Designing a minibinder against an allene oxide cyclase barrel-like protein

The surface this binder covers is made of loops, strand segments and a little helix. It belongs to an allene oxide cyclase barrel-like domain-containing protein from Streptosporangiaceae, and the binder meets it with two helices.

Target sequence: MSVIAEIITFFTEEDDVKDLYGVFDIGVDEEELRGEPSPWAVIPPGPEERANGGPNAVMLQRSWEAASYVRYELWDGEPSADHSWGHAWIGEVYLSTGRISAMSMVPGFTHHHTVFDLGRRATTWRLRVQWKFLDNDREPLFPRYIYQVDLFTLQFWPPPS

Starting binder, 63 residues: KKKKKFKNKKKKKKKKKFKKLFFEVQDKFRDLAEQADEEEKEELQEIIAKVMKLFFELYKKLF

Computed backbone of the complex, before any changes:
């Protein structure tokens, strides 16, 4: 298995997602699609899960007062587990357009977040959400110390044909 | 200068209050979902969709 695409090799301060809510399929609104499932319907994750997927959104649970960073990966099949990460959520998510972006709880912040294009429309993706809390020691993804960071990695791969 | 600085501080305070309310609503929905059966969850999801989208639309109009 290999990574087909990933957007972020190193994080900067501008990649911090203020008041992270989750990851949305933004193409539904951009293209003014009708009859597509609402991204707002996702039930918030329970206390142990850190994530929950629904149609057109993946809701993420951040730590109190932590900065939040989101990494996207597109794989050609299920990636191997990496035990260095904390809890992981595994499930499926339907995406109407496949163009996704991190969403702040307040919409004004979403204008600055990276858009990741999975390259397929109307697809139910397999998804692993990995989470870890970083204590600003040293992390290859960060060029400088970052105090109390939630790092989420979303690994998408296609369902079996 | 003083009016501009005071106006910005007041706007920051309003945004902070809005965010706090947004989080509190999310917490309530999470609690309700934990206690719901499957049929109740479906009904709750319809409500969640409407309420959370309304919060986003209100923010866009207020700020």
């Amino acid at each position: 298995m290999s990574v087909i695409a990933e957007i972020i090799t190193f994080f900067t301060e501008e990649d911090d997602v203020k008041d992270l809510y989750g990851v949305f399929d933004i193409g539904v609104d951009e293209e003014e699609l009708r009859g597509e499932p609402s991204p707002w319907a996702v039930i918030p994750p329970g206390p142990e899960e850190r994530a929950n997927g629904g149609p057109n959104a993946v809701m993420l649970q951040r730590s109190w007062e932590a900065a939040s960073y989101v990494r996207y990966e597109l794989w050609d099949g299920e990636p191997s587990a990496d035990h260095s990460w904390g809890h992981a959520w595994i499930g499926e998510v339907y995406l109407s357009t496949g163009r996704i972006s991190a969403m702040s709880m307040v919409p004004g912040f979403t204008h600055h977040h990276t858009v990741f294009d999975l390259g397929r429309r109307a697809t139910t993706w397999r998804l692993r959400v990995q989470w870890k809390f970083l204590d600003n020691d040293r992390e290859p993804l960060f060029p400088r110390y970052i105090y109390q960071v939630d790092l989420f990695t979303l690994q998408f791969w296609p369902p079996p044909s | 200068k003083k009016k501009k600085k005071f106006k910005n501080k007041k706007k920051k305070k309003k945004k902070k209050k809005f965010k706090k309310l947004f989080f509190e609503v999310q917490d309530k929905f999470r609690d309700l979902a934990e206690q719901a059966d499957e049929e109740e969850k479906e009904e709750l999801q319809e409500i969640i969709a409407k309420v959370m989208k309304l919060f986003f639309e209100l923010y866009k109009k207020l700020f």

Every structure and binding outcome here is predicted by computer, and none is measured. Each variant is built on and compared with the baseline, the best design so far.

1. Problem: Binder Ala33, in the first helix, rests against target Ile43. What does Ala33→Leu do? Solution: Computed binding holds about level, and the baseline stays. Leucine only grazes Ile43, so the extra bulk seems to add no useful packing.

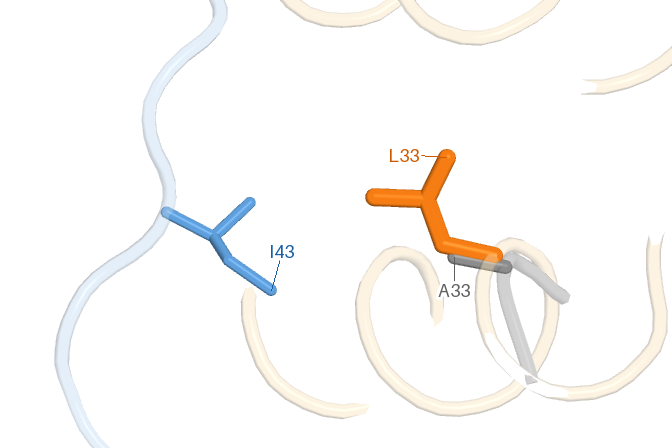
Ala33→Leu near target Ile43, with the old binder overlaid on the new pose, the old side chain gray, the new one orange and target residues blue. In every panel, a dashed line is a polar contact in that particular model; some don't hold up in repeat predictions, and the text doesn't count them.

2. Problem: Binder Phe6 makes no steady contact with the target. How does Phe6→Lys fare? Solution: It scores about the same and is not kept. Lysine makes no lasting contact either, which probably explains why so different a side chain is tolerated.

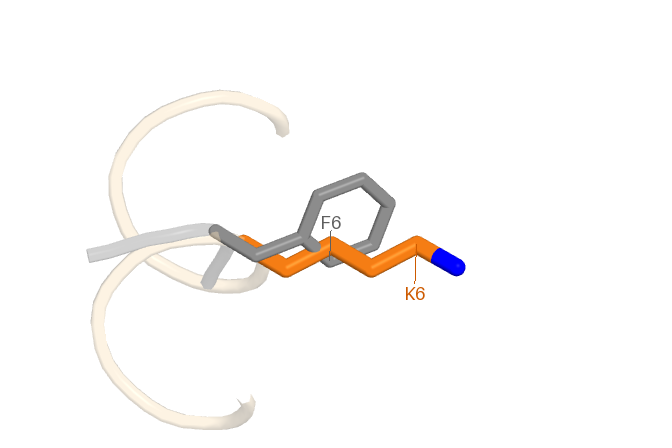
Phe6→Lys, with the old binder overlaid on the new pose and no target residue near enough to draw.

3. Problem: Binder Met52, in the second helix, brushes target Tyr21 and Trp40. What follows from Met52→His? Solution: Computed binding goes up, and this becomes the baseline. Histidine lies against both aromatic residues and hydrogen-bonds to Tyr21 and the Trp40 backbone. A ring with polar nitrogens likely suits a site offering both flat surfaces and hydrogen-bond partners.

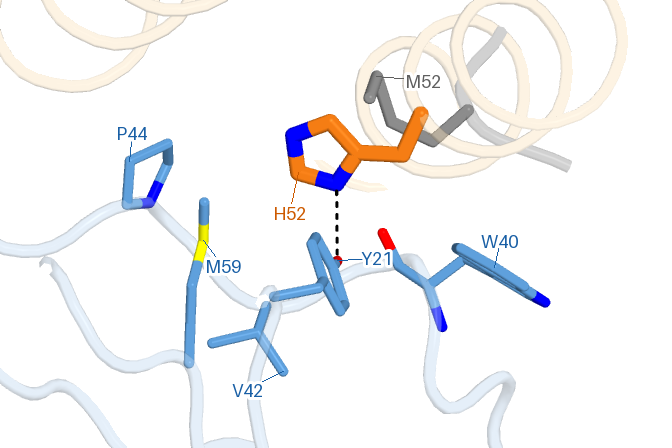
Met52→His among target Tyr21, Trp40, Val42, Pro44 and Met59.

4. Problem: Binder Lys19 lies against target Asp19 and forms a salt bridge with it. How does Lys19→Thr compare? Solution: Computed binding is essentially unchanged, so lysine stays. Threonine gives up the bridge and just reaches target Arg62, suggesting that this charge pair contributes little.

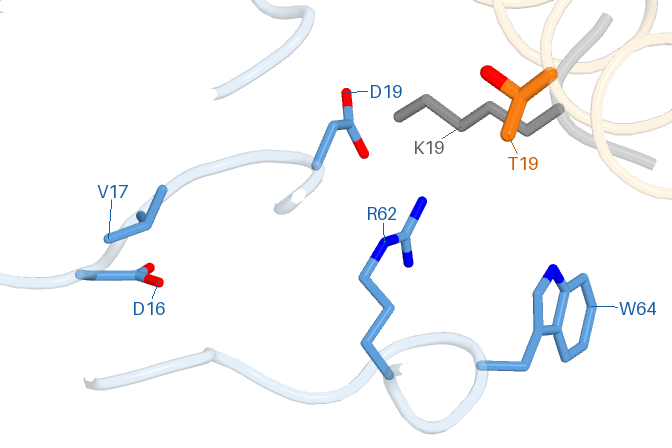
Lys19→Thr near target Asp16, Asp19, Arg62 and Trp64.

5. Problem: Binder Arg30 contacts target Pro45 and Gly46, while binder Ile48 contacts target Ala41 and Ile43. What happens with Arg30→Ala and Ile48→Glu together? Solution: The variant scores far below the baseline and is dropped. Its position on the target cannot be predicted reliably. Shortening the arginine or placing a charge beside nonpolar residues could each be responsible.

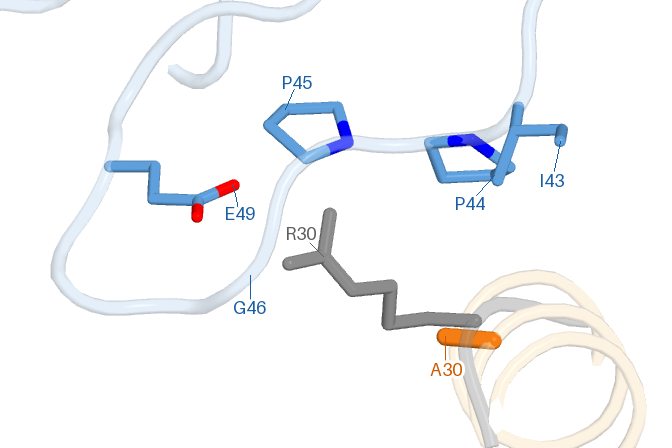
Arg30→Ala, overlaid on the earlier design's pose, near target Ile43, Pro44, Pro45 and Gly46.

6. Problem: Binder Gln26 sits against target Pro44 and Met59. What does Gln26→Met bring? Solution: Computed binding goes up sharply, giving a new baseline. Methionine keeps only the Pro44 contact, but binder Phe23 gains target Tyr21 and Pro44, and binder Arg30 gains target Ile43. Replacing a polar amide with a nonpolar chain may help the helix settle onto this hydrophobic patch.

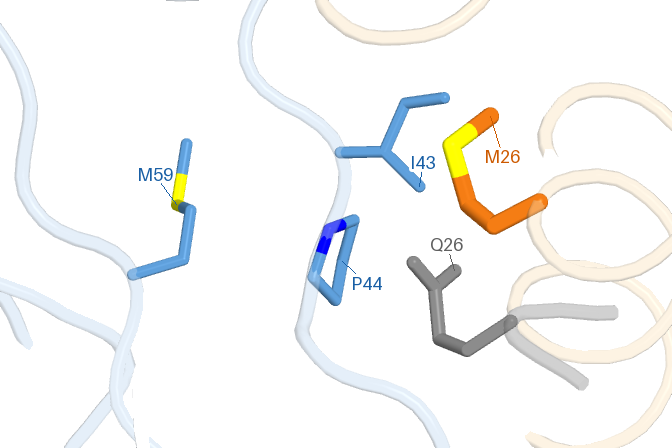
Gln26→Met beside target Ile43, Pro44 and Met59.

7. Problem: Binder Ile48 leans on target Ala41 and Ile43. What is the effect of Ile48→Ser? Solution: Computed binding goes far down, and isoleucine stays. Serine only skims target Trp40 and Ile43, and binder Arg30 loses its hydrogen bonds to the target backbone. Hydrophobic bulk here probably supports the surrounding interface.

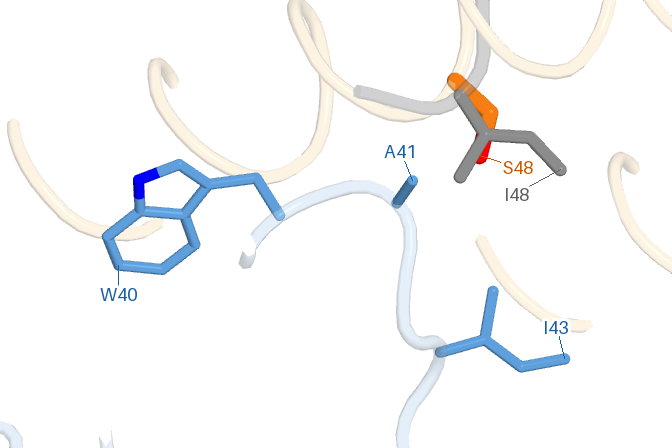
Ile48→Ser near target Trp40, Ala41 and Ile43.

8. Problem: Binder Arg30 touches target Ile43 and hydrogen-bonds to the backbone of target Pro44 and Pro45. Where does Arg30→Ile land? Solution: It scores far below the baseline and is discarded. Isoleucine keeps the Ile43 contact but cannot make the hydrogen bonds, and binder Met26 loses target Pro44. Nonpolar contact alone appears insufficient here.

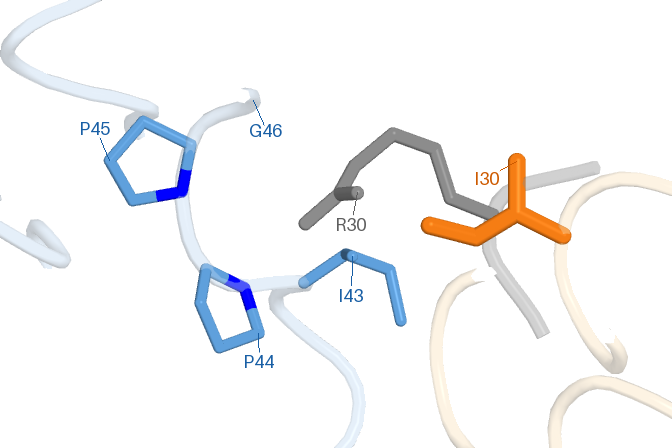
Arg30→Ile beside target Ile43, Pro44, Pro45 and Gly46.

9. Problem: Binder Lys19 pairs with target Asp19 and touches target Met105, while binder Tyr59 meets target Met105 and Pro107. How do Lys19→Glu and Tyr59→Phe fare together? Solution: Computed binding goes down, so neither is kept. Glutamate puts a negative charge near Asp19, and phenylalanine retains only Met105. Repulsion, lost packing or both may be the cause.

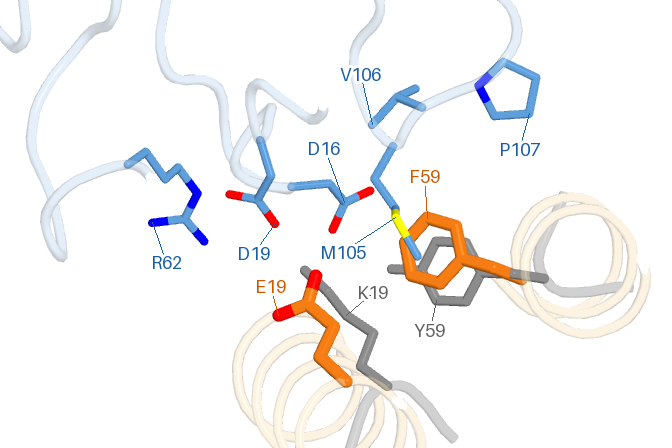
Tyr59→Phe and Lys19→Glu with target Asp19, Arg62, Met105 and Pro107.

10. Problem: Binder Lys15 grazes target Pro107, and binder Phe56 nestles among target Tyr21, Trp40, Met103 and Met105. What comes of Lys15→Arg with Phe56→His? Solution: The pair scores below the baseline and is set aside. Arginine finds no steady partner, and histidine keeps only Trp40. A more polar ring may fit this hydrophobic cluster poorly, though its effect is not isolated.

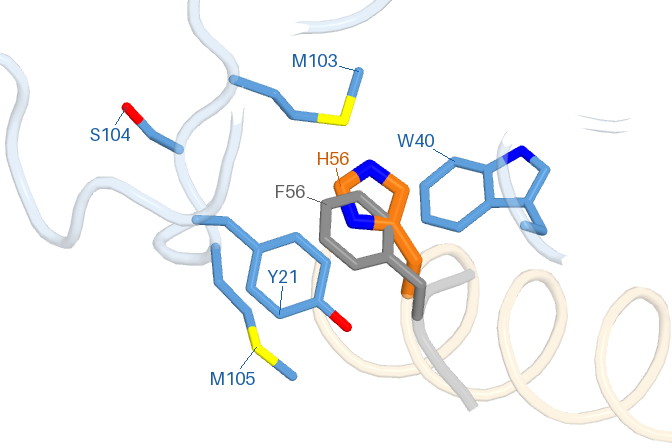
Phe56→His among target Tyr21, Trp40, Met103 and Met105.

11. Problem: Binder Arg30 contacts the target's Ile43–Pro45 loop, and binder Lys53 lies on target Trp40. What do Arg30→Ser and Lys53→Arg do together? Solution: Computed binding goes down, and the baseline stands. Arg53 keeps Trp40 and adds a salt bridge to target Asp29, while Ser30 touches Ile43 without bonding to the backbone. Those missing bonds may outweigh the new bridge, but the two effects cannot be separated.

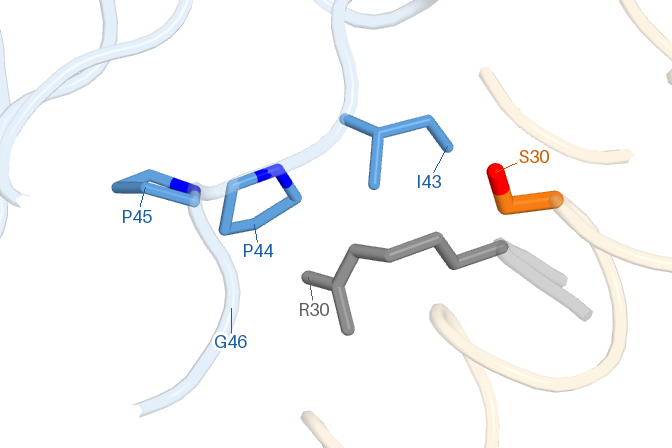
Arg30→Ser beside target Ile43, Pro44, Pro45 and Gly46.

12. Problem: Binder Lys53 rests on target Trp40. How does Lys53→Asn compare? Solution: It scores far below the baseline and is not adopted. Asparagine still touches Trp40, although binder Arg30 loses its bond to the target's Pro45 backbone. A long, positive side chain may suit the tryptophan ring better, but the contacts do not fully explain so large a drop.

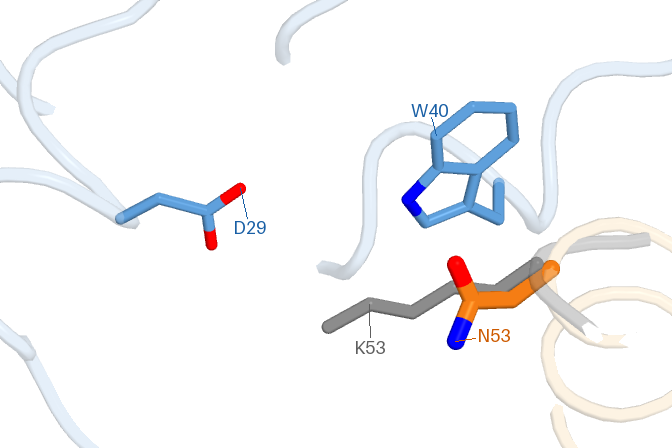
Lys53→Asn near target Asp29 and Trp40.

13. Problem: Binder Phe22 contacts target Tyr21 and Met105. What follows from Phe22→His? Solution: Computed binding goes down steeply, so phenylalanine stays. Histidine touches and hydrogen-bonds to Tyr21 but loses Met105, and binder Phe23 loses Tyr21. The new bond apparently cannot replace the hydrophobic packing.

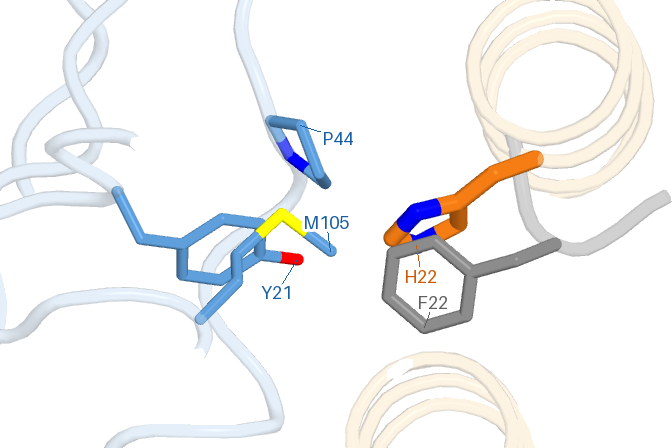
Phe22→His beside target Tyr21, Pro44 and Met105.

14. Problem: Binder Lys19 meets target Asp19 and Met105, and binder Phe56 meets target Tyr21, Trp40, Met103 and Met105. What happens with Lys19→Arg and Phe56→Val? Solution: This variant scores below the baseline and is dropped. Arginine touches target Trp64 but sits near the like charge of target Arg62, while the smaller valine no longer reaches Met103. Either change could account for the result.

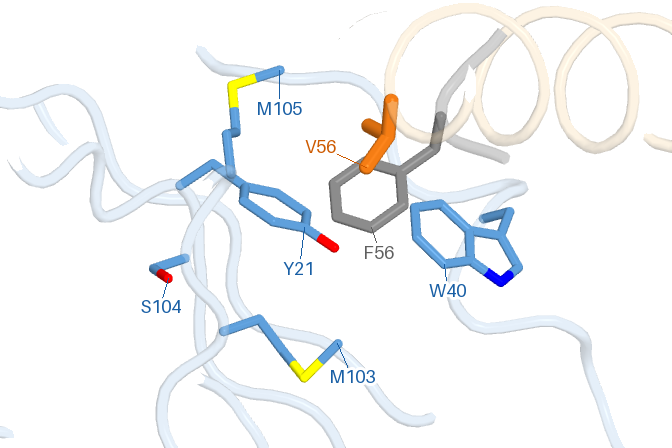
Phe56→Val among target Tyr21, Trp40, Met103 and Met105.

15. Problem: Binder Arg30 lies on target Ile43 and bonds to the target's backbone at Pro44 and Pro45. What does Arg30→Gly do? Solution: Computed binding goes down, and arginine remains. Glycine makes only faint contact with Ile43. It has no side chain to reach the loop's backbone, which likely explains the decline.

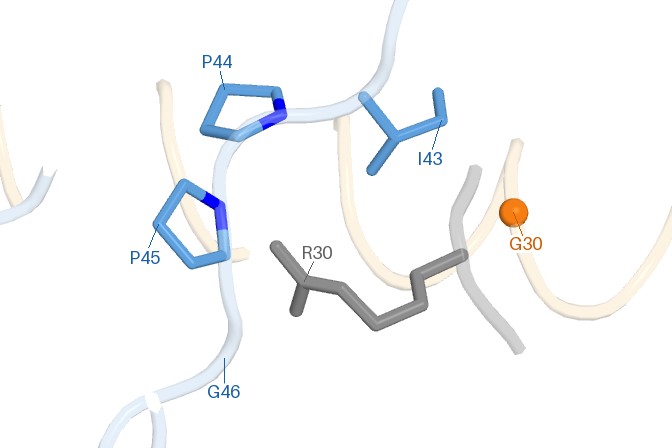
Arg30→Gly near target Ile43, Pro44, Pro45 and Gly46.

16. Problem: Binder Gln45 brushes target Ala41, and binder Lys60 skims target Val106, Pro107 and Gly108. How do Gln45→Leu and Lys60→Gln fare together? Solution: They score above the baseline, and both are carried forward. Leucine lightly touches target Ala41 and Ile43, while glutamine settles against Pro107. Both may suit these largely nonpolar edges better, but neither can be credited alone.

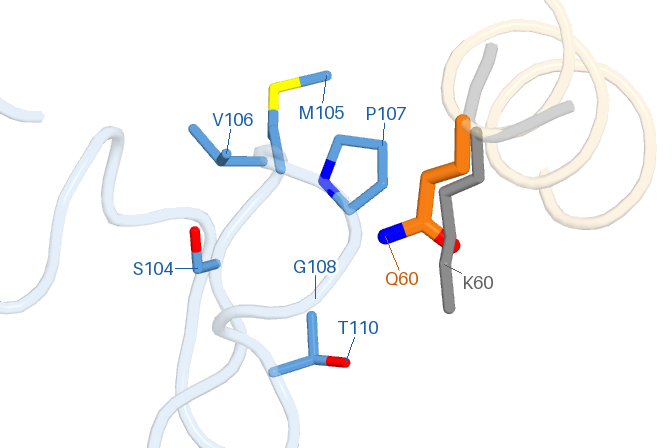
Lys60→Gln beside target Met105, Val106, Pro107 and Gly108.

17. Problem: Binder Arg30 touches target Ile43 and Gly46 and bonds to the backbone between them, while binder Phe56 meets target Tyr21, Trp40, Met103 and Met105. What comes of Arg30→Lys with Phe56→His? Solution: Computed binding goes down, and neither is kept. Lysine preserves the charge but retains only Ile43. Histidine loses Met103 and gains a hydrogen bond to the target's Ser104 backbone. Either lost interaction may be responsible.

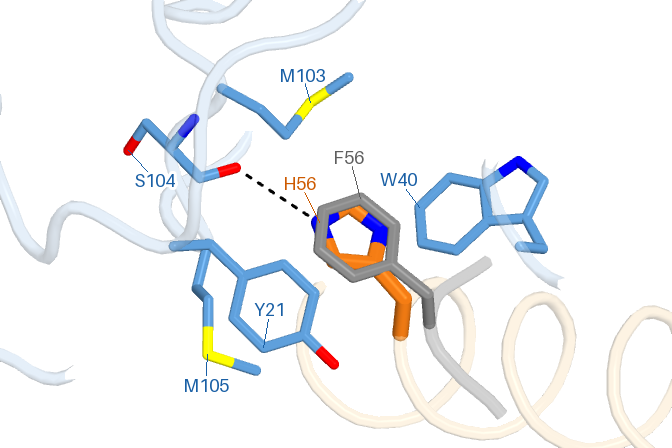
Phe56→His with target Tyr21, Trp40, Met103, Ser104 and Met105.

18. Problem: Binder Arg30 spans target Ile43 to Gly46, bonding to the backbone of Pro44 and Pro45. Where does Arg30→Asn land? Solution: It scores below the baseline, which stays in place. Asparagine touches only Ile43. Its amide can donate hydrogen bonds but is probably too short to make them here.

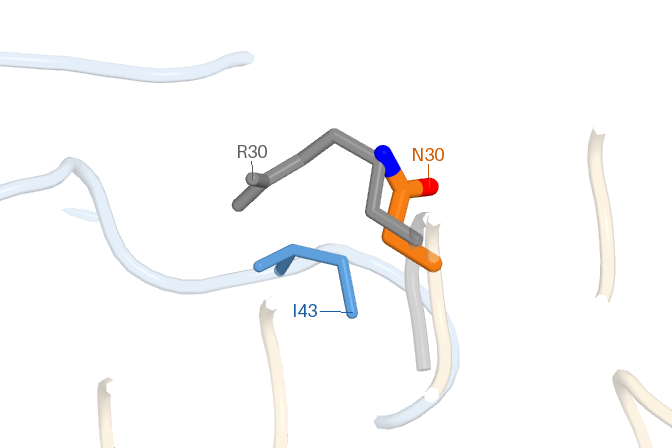
Arg30→Asn near target Ile43, with the old binder overlaid on the new pose.

The best design carries Met52→His, Gln26→Met, Gln45→Leu and Lys60→Gln. Its computed binding is far above that of the start, and its interface is predicted with confidence.

Final binder: KKKKKFKNKKKKKKKKKFKKLFFEVMDKFRDLAEQADEEEKEELLEIIAKVHKLFFELYQKLF

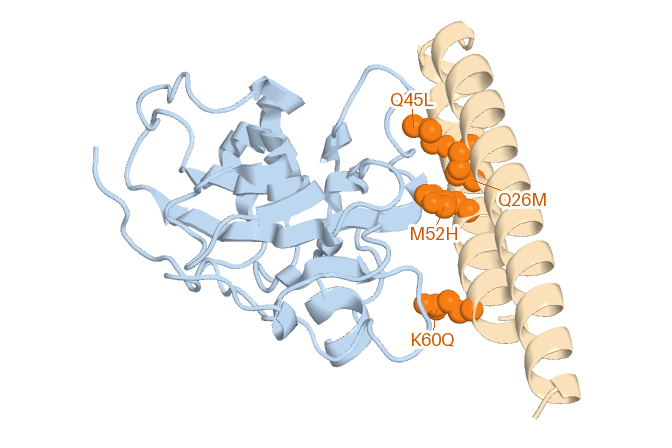
The whole final complex, with the target pale blue, the binder pale orange and side chains that differ from the start as orange spheres.

The predictions favor hydrophobic coverage of target Tyr21, Trp40, Ile43, Pro44 and Met105. On the binder, that means Phe22 and Phe23, a nonpolar Met26 and a bulky Ile48. Phe56 also looks worth keeping, although it is only ever changed alongside another residue.

Polar groups are favored in particular places. Binder His52 both packs and hydrogen-bonds at target Tyr21 and Trp40, and binder Arg30 reaches the backbone of target Pro44 and Pro45, as none of its tested replacements does. Binder Lys53 is preferred to asparagine over target Trp40, and binder Leu45 and Gln60 are favored as a pair.

The predictions argue against replacing binder Arg30, putting short polar residues at binder positions 48 or 53, or trading the packing of binder Phe22 for a hydrogen bond. Binder positions 6, 19 and 33 tolerate the single mutations tried, though a negative charge facing target Asp19 calls for caution.